Mutating a minibinder against a Syntrophomonas wolfei protein

The target is the polymerase beta nucleotidyltransferase domain-containing protein of Syntrophomonas wolfei.

Target sequence: MSTGLSEDILIQAVRLLPEEVYPDIYNYLNTLAEQLELQMPTIEDIKTQFRPVLEKYNISKAYLFGSYARGDHTIKSDIDIQILPLEGQAYLSFDEEFKLTKELNNISKIKVSVVQDDLKERVQKRVMEERVLIYER

Starting binder sequence: SRYHYDERNVRRYIRRQARRYLRRGGRDPALFTPIAVEEAMERFLNGDDDFGDFFDYYYEDDEDEEDEFSAIADRLLDAAFAAFLAEVAALQ

Computed backbone of the complex, before any changes:
């Protein structure tokens, strides 16, 4: 487990190596980045993977937003999801939102962030402009 | 390896979570505390020193409001923060 590793620690480790191996390190990092980019899910992959989890909760819709919805995501990007309650009903409770988020993160290789629609006005407007429907009850 | 964190940032994060929990109708510390601690521990273990960017981006800043939730949020904070400290100590 890489708990405790940081960018600074990795840089220190590289500095201990002879410079003659730096091209090999660079090539390995590029190869790893390419492999990670190939593993990034498409929107259709996200829909298929997340549907079995989303349908277990009392939500009417879920939207992808952020960099995955815009298509400018990188290997560091989170998957950003907005969920809406059933029409006329209250928000998902704190524990239901937590459980949903944890389940999505358990099945996703990429960190998943979940919000409802109680966002500040500026952010909600931006989300509405870019969001893509990924689940509807 | 050792991790540094600012207790003020952890307290602020947990208190903001408590206020959001209360605004959504939550009232039970037994439901709040384990979740708040798990989320705070995740950020601590991942080296997230400031704890704050998520709330600042998505939600209105209400941390300075004096309202009906202030005393309850402080009690939720105190309990969850004590539990967080206990978990951090257990990693020693």
């Amino acid at each position: 487990m890489s708990t405790g590793l940081s960018e600074d620690i990795l840089i220190q480790a590289v500095r201990l190596l002879p410079e003659e191996v730096y091209p090999d390190i660079y090539n390995y990092l590029n190869t790893l980045a390419e492999q990670l980019e190939l593993q990034m899910p498409t929107i259709e992959d996200i829909k298929t993977q997340f549907r079995p989890v989303l349908e277990k909760y009392n939500i009417s819709k879920a939207y992808l937003f952020g960099s995955y919805a815009r298509g400018d995501h990188t290997i560091k990007s989170d998957i950003d999801i907005q969920i809406l309650p059933l029409e006329g009903q209250a928000y998902l409770s704190f524990d239901e939102e937590f459980k949903l988020t944890k389940e999505l993160n358990n099945i996703s290789k990429i960190k998943v962030s979940v919000v409802q629609d109680d966002l500040k006005e500026r952010v909600q407007k931006r989300v509405m402009e870019e969001r893509v429907l990924i689940y509807e009850r | 390896s050792r991790y540094h964190y600012d207790e003020r940032n952890v307290r602020r994060y947990i208190r903001r979570q408590a206020r959001r929990y209360l605004r959504r109708g939550g009232r039970d510390p037994a439901l709040f505390t384990p979740i708040a601690v798990e989320e705070a521990m995740e950020r601590f273990l991942n080296g997230d020193d400031d704890f704050g960017d998520f709330f600042d981006y998505y939600y209105e800043d209400d941390e300075d409001e004096e309202d009906e939730f202030s005393a309850i949020a402080d009690r939720l904070l105190d309990a969850a923060f004590a539990a967080f400290l206990a978990e951090v100590a257990a990693l020693q």

Every structure and binding outcome here is a computed prediction, not a measurement.

Binder E39, in helix 2, rests against target F98, and F54, in helix 3, against target V115. Is E39K+F54Y predicted to strengthen or weaken binding relative to the starting design?

Prediction: It weakens it greatly. The model finds no reliable placement for the binder. Either the charge reversal or the added hydroxyl could be responsible.

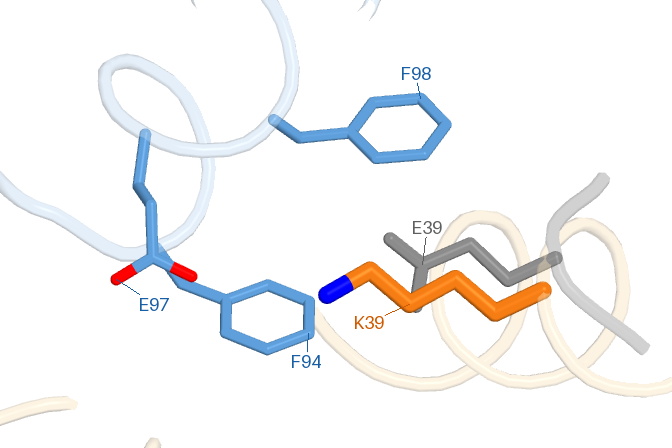
E39K near target F94, E97 and F98, with the old side chain gray, the new one orange and target residues blue. Only one of the repeated predictions is pictured each time, with dashes for its possible hydrogen bonds; the text follows the consensus of the predictions, so the two can differ.

Binder Y21, in helix 1, lies against target F94. Does Y21F improve predicted binding over the starting design?

Prediction: No, the two are on a par, and Y21 stays. Phenylalanine keeps the F94 contact, suggesting that the hydroxyl contributes little.

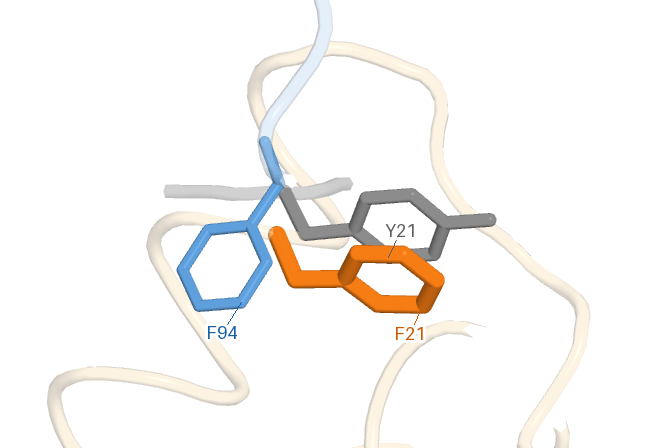
Y21F beside target F94.

Binder E39 touches target F98, while A79, in helix 4, has no lasting contact with the target. Would E39M+A79R be a gain or a loss for predicted binding?

Prediction: A gain, and this becomes the best design so far. M39 still meets F98, and R79 stays clear of the target. Binder R24 now touches target Q116, and binder Y59 hydrogen-bonds to that residue's backbone. Methionine plausibly suits an aromatic neighbor better than charged glutamate does, but neither mutation is tested alone.

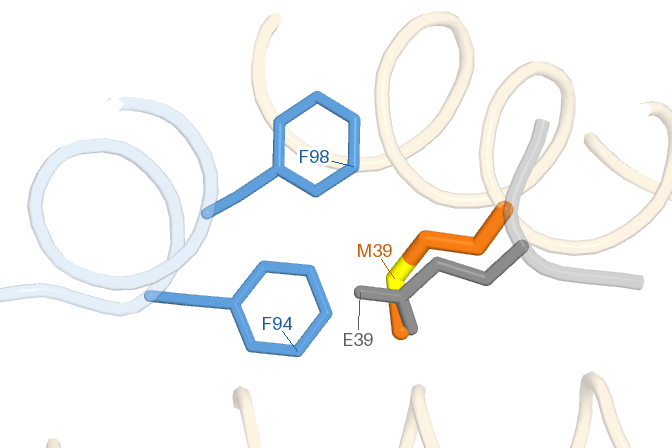
E39M near target F94 and F98.

Binder F54 now lies across S113 and V115 on a target strand. Is F54L predicted to be better, worse or the same as the best design so far?

Prediction: Worse, so F54 stays. Leucine only grazes S113 and loses V115. Its branched shape may substitute poorly for a flat ring.

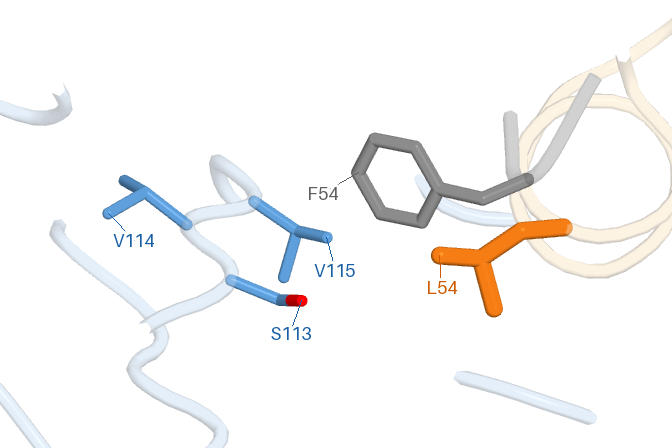
F54L beside target S113, V114 and V115.

If F54H replaced that same binder ring over target S113 and V115, would the modelled complex be more or less stable?

Prediction: About equally stable, and F54 is retained. Histidine also just brushes S113, so the contacts do not explain why it fares better than leucine. Ring shape may matter.

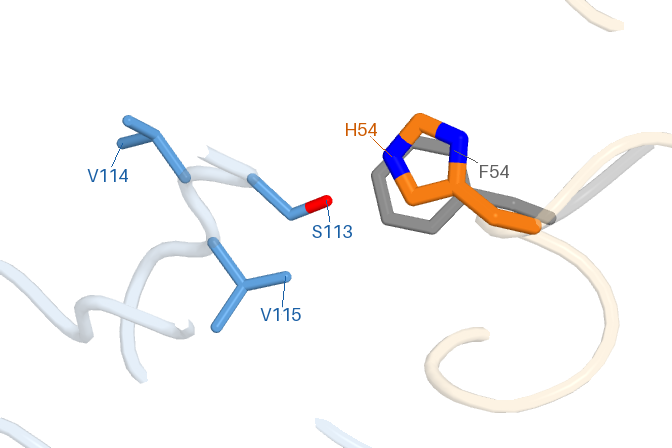
F54H beside target S113, V114 and V115.

In binder helix 3, Y57 touches target V123. Y58 nestles against target F65, V115 and V123 and forms a backbone-to-backbone hydrogen bond with target K120. Is predicted binding lower or higher after Y57E+Y58H?

Prediction: Lower, and both tyrosines stay. E57 hardly reaches target K120 and V123, H58 keeps only the backbone bond, and binder E60 loses its contact with K120. The smaller, more polar pair probably leaves this hydrophobic patch poorly covered.

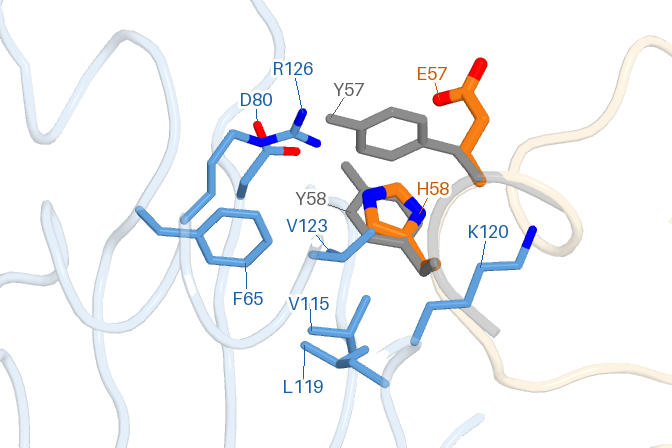
Y57E+Y58H among target residues including F65, V115, K120 and V123.

Binder M39 sits against target F98, and L91, in helix 4, makes no persistent target contact. Is M39Q+L91A predicted to strengthen or weaken binding?

Prediction: It weakens it sharply, and the pair is dropped. The binder shifts, with Q39 touching target D95 and F98 and A91 still off the interface. Binder R20 gains a salt bridge to target D118, and binder R24 gains hydrogen bonds to target Q116 and the L92 backbone. However, R24 loses its E97 salt bridge and its packing with Q116, and binder Y21 leaves target F94. The new polar contacts apparently do not compensate, though the two mutations' effects cannot be separated.

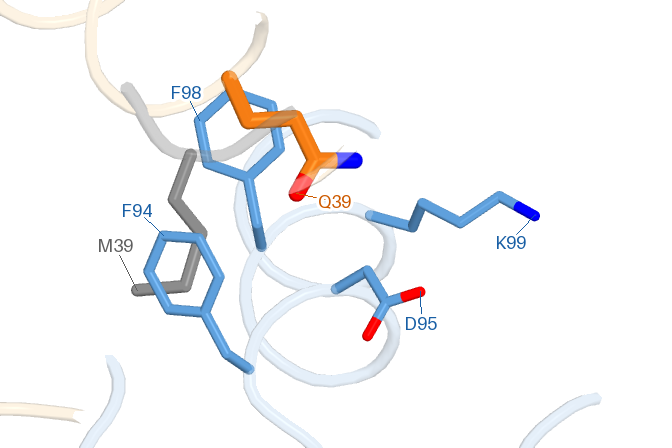
M39Q near target F94, D95, F98 and K99, with the old binder overlaid on the new pose.

Binder Q17, in helix 1, touches target F94. Does Q17F improve predicted binding over the best design so far?

Prediction: No, it declines steeply, and Q17 stays. F17 still meets F94. Binder R20 gains a salt bridge to target D118 and binder R24 a hydrogen bond to the target L92 backbone, while binder Y59 loses its bond to target Q116. Another ring may crowd the site, but these contacts do not clearly account for so large a drop.

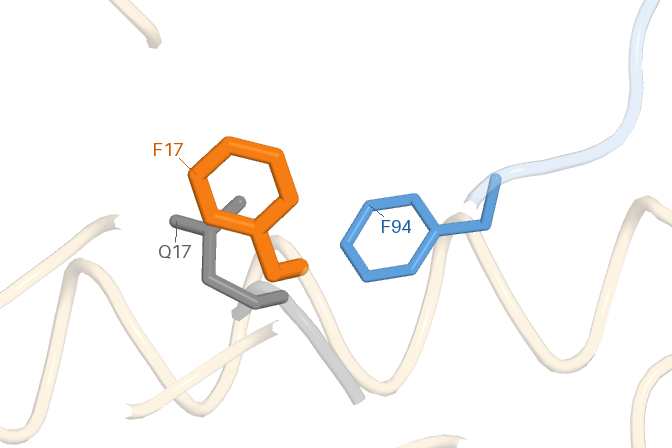
Q17F beside target F94.

Binder Y21 also leans on target F94. Would Y21W be a gain or a loss for predicted binding?

Prediction: A loss, so it is set aside. Tryptophan keeps the F94 contact, which leaves the decline unexplained, although its double ring may be too bulky.

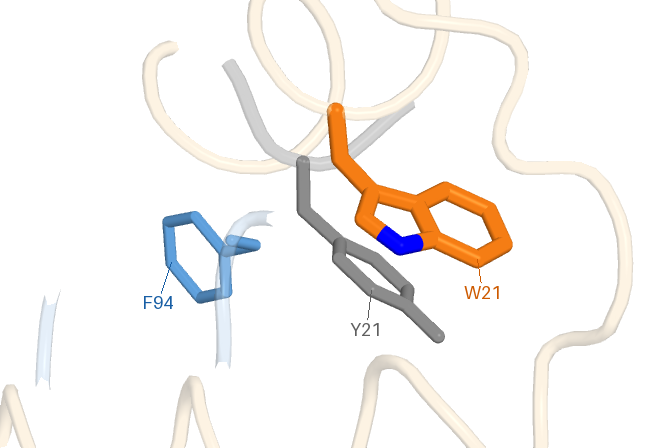
Y21W beside target F94.

Binder E38, in helix 2, touches target F98 and forms a salt bridge with target K102. Is E38K predicted to be better, worse or the same as the best design so far?

Prediction: Worse, and E38 stays. Lysine still touches F98, but the salt bridge is gone. Losing that attraction, and putting like charges together, probably explains the result.

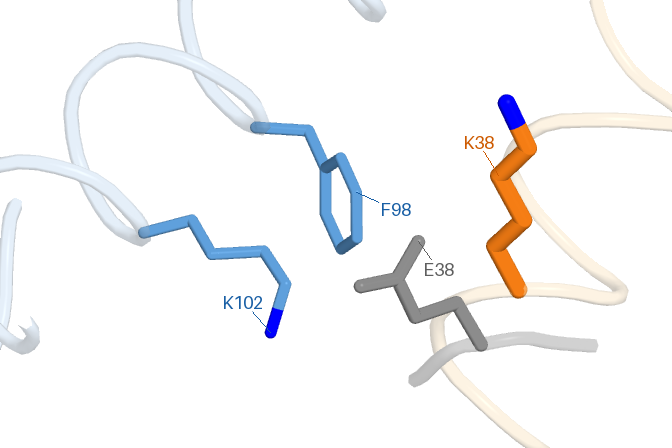
E38K near target F98 and K102.

Binder F54 covers target S113 and V115, and E60, in the loop after helix 3, touches target K120. If F54I+E60W went into the binder, would the modelled complex be more or less stable?

Prediction: Much less stable, and neither is kept. No dependable binding arrangement emerges. Isoleucine removes a ring and tryptophan replaces an acid beside a lysine, so either could do the damage.

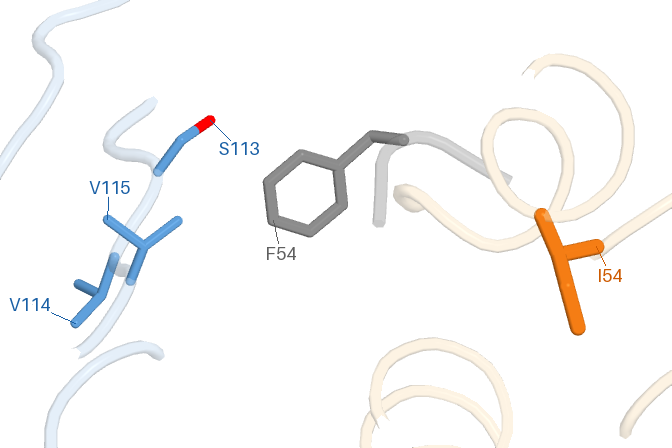
F54I near target S113, V114 and V115, with the variant overlaid on the earlier design's pose.

Binder Y21 presents its ring to target F94. Is predicted binding lower or higher after Y21L?

Prediction: Far lower, so Y21 stays. The model cannot settle on a bound position. Leucine is hydrophobic but not aromatic, which suggests that greasiness alone is insufficient here.

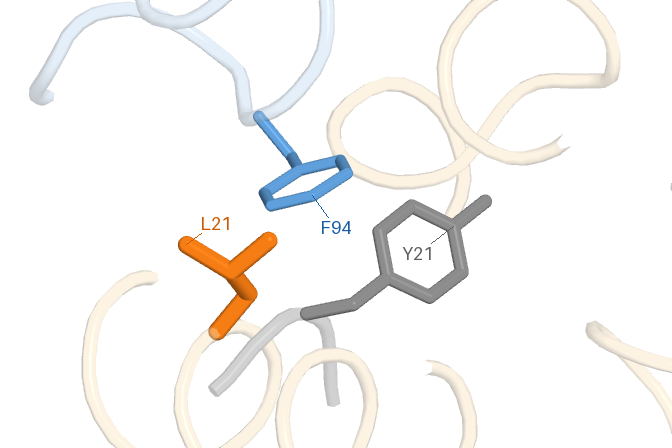
Y21L beside target F94.

Is Y21H, another mutation of the binder tyrosine facing target F94, predicted to strengthen or weaken binding?

Prediction: Neither; it stays about the same, and the mutation is not adopted. Histidine preserves the F94 contact. A single flat ring seems to serve, even a polar one.

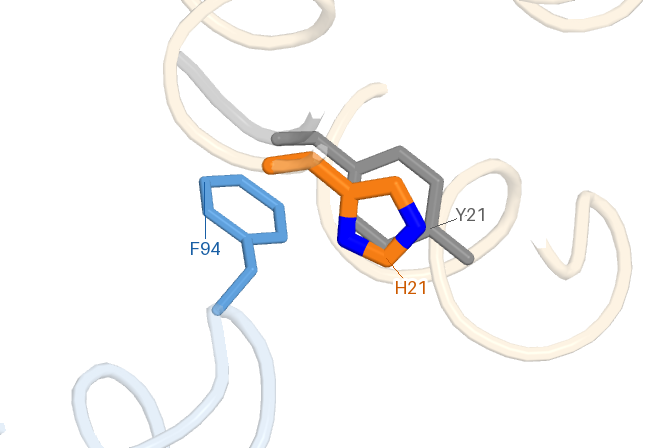
Y21H beside target F94.

Binder E38 lies against target F98 while pairing with target K102. Does E38M improve predicted binding over the best design so far?

Prediction: No, it declines, and E38 remains. Methionine keeps the F98 contact without the salt bridge. Since neutral and positive replacements both lose ground, the negative charge itself probably matters.

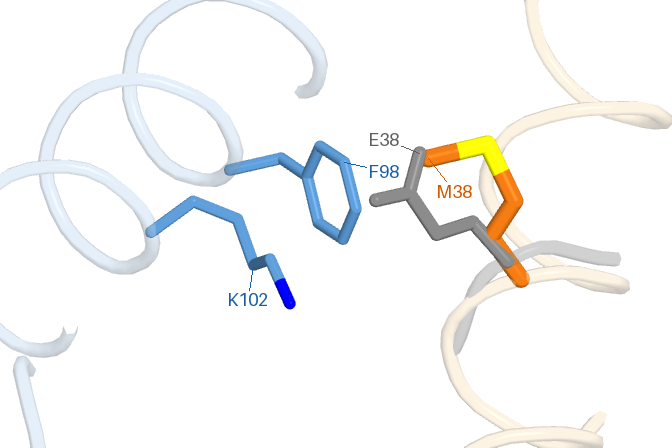
E38M near target F98 and K102.

Binder Y21 still contacts target F94, in a design that now carries E39M+A79R. Would Y21F be a gain or a loss for predicted binding here?

Prediction: A gain, making this the best design so far. F21 touches F94 just as tyrosine does, so the contacts do not explain the improvement. The same mutation is neutral in the starting design, suggesting that its value depends on the rest of the binder.

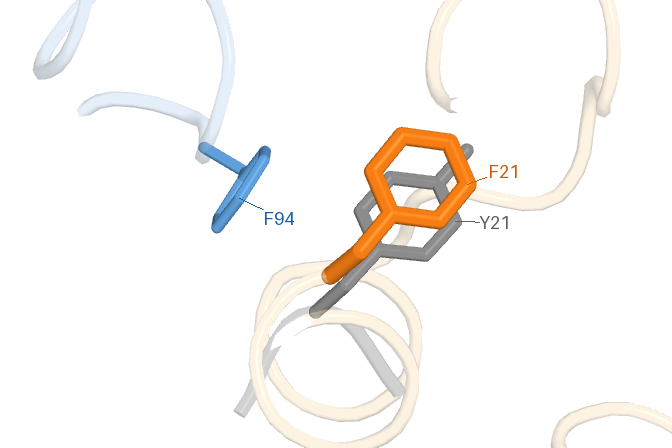
Y21F beside target F94.

Binder R24, in helix 1, forms salt bridges with target E97 and D118 and touches target Q116. Is R24M predicted to be better, worse or the same as the best design so far?

Prediction: Better, and it is carried forward. M24 settles against target S93 and F94, while binder R20 picks up a salt bridge to D118. Binder Q17 and R20 lose contact with F94, and binder Y59 loses its hydrogen bond to Q116. Methionine likely supplies useful nonpolar cover while R20 takes care of the acids.

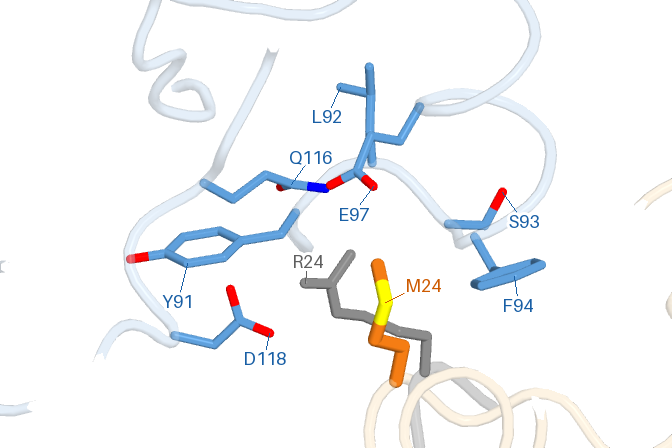
R24M among target residues including S93, F94, E97, Q116 and D118.

Binder R20, in helix 1, now forms salt bridges with target E97 and D118. If R20I went into the binder, would the modelled complex be more or less stable?

Prediction: Far less stable, so R20 stays. The binder has no convincing modelled position. With R24 already replaced, isoleucine probably leaves those acids without a positive partner.

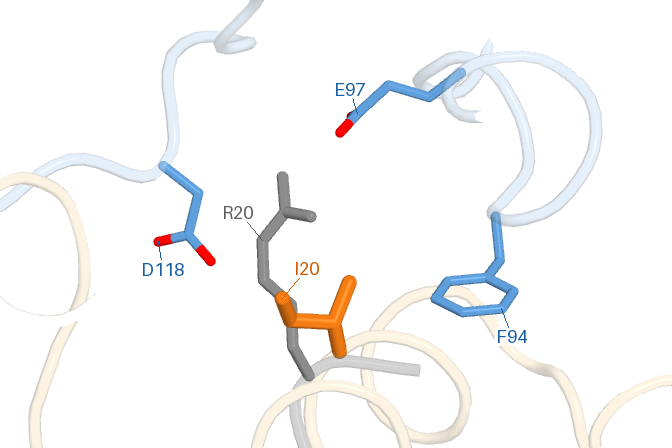
R20I near target F94, E97 and D118.

The best design overall carries Y21F+R24M+E39M+A79R. It is predicted to bind far better than the starting design, with a confidently modelled interface.

Final binder sequence: SRYHYDERNVRRYIRRQARRFLRMGGRDPALFTPIAVEMAMERFLNGDDDFGDFFDYYYEDDEDEEDEFSAIADRLLDRAFAAFLAEVAALQ

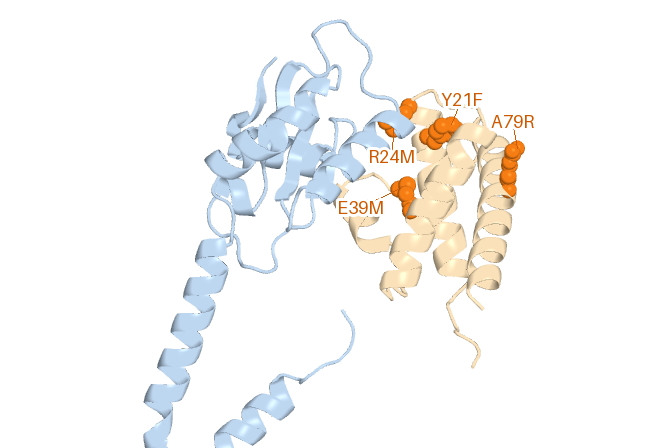
The final complex, with the target pale blue, the binder pale orange and side chains that differ from the start shown as orange spheres.

The predictions favor largely nonpolar cover for target F94 and F98, supplied by binder F21, M24, F32, I35 and M39. Position 21 does best with a single aromatic ring, especially phenylalanine, and worse with leucine or tryptophan. Methionine is favored at 24 and appears suitable at 39, though it is only introduced alongside A79R. A phenylalanine at 17 is best avoided.

Beside that patch, the predictions favor complementary charges: binder R20 for target E97 and D118, and an acid at binder position 38 for target K102. Hydrophobic replacements at either position fare worse.

Further along the interface, binder Y58 covers target F65, V115, L119 and V123, and binder Y57 hydrogen-bonds to target R126. Binder D56, Y58 and E60 engage target K120, while binder Y59 lies against target D118 and L119. The predictions favor keeping the tyrosines at 57 and 58 over a smaller polar pair, and phenylalanine or histidine over leucine at 54, even though that position makes no steady contact in the final model.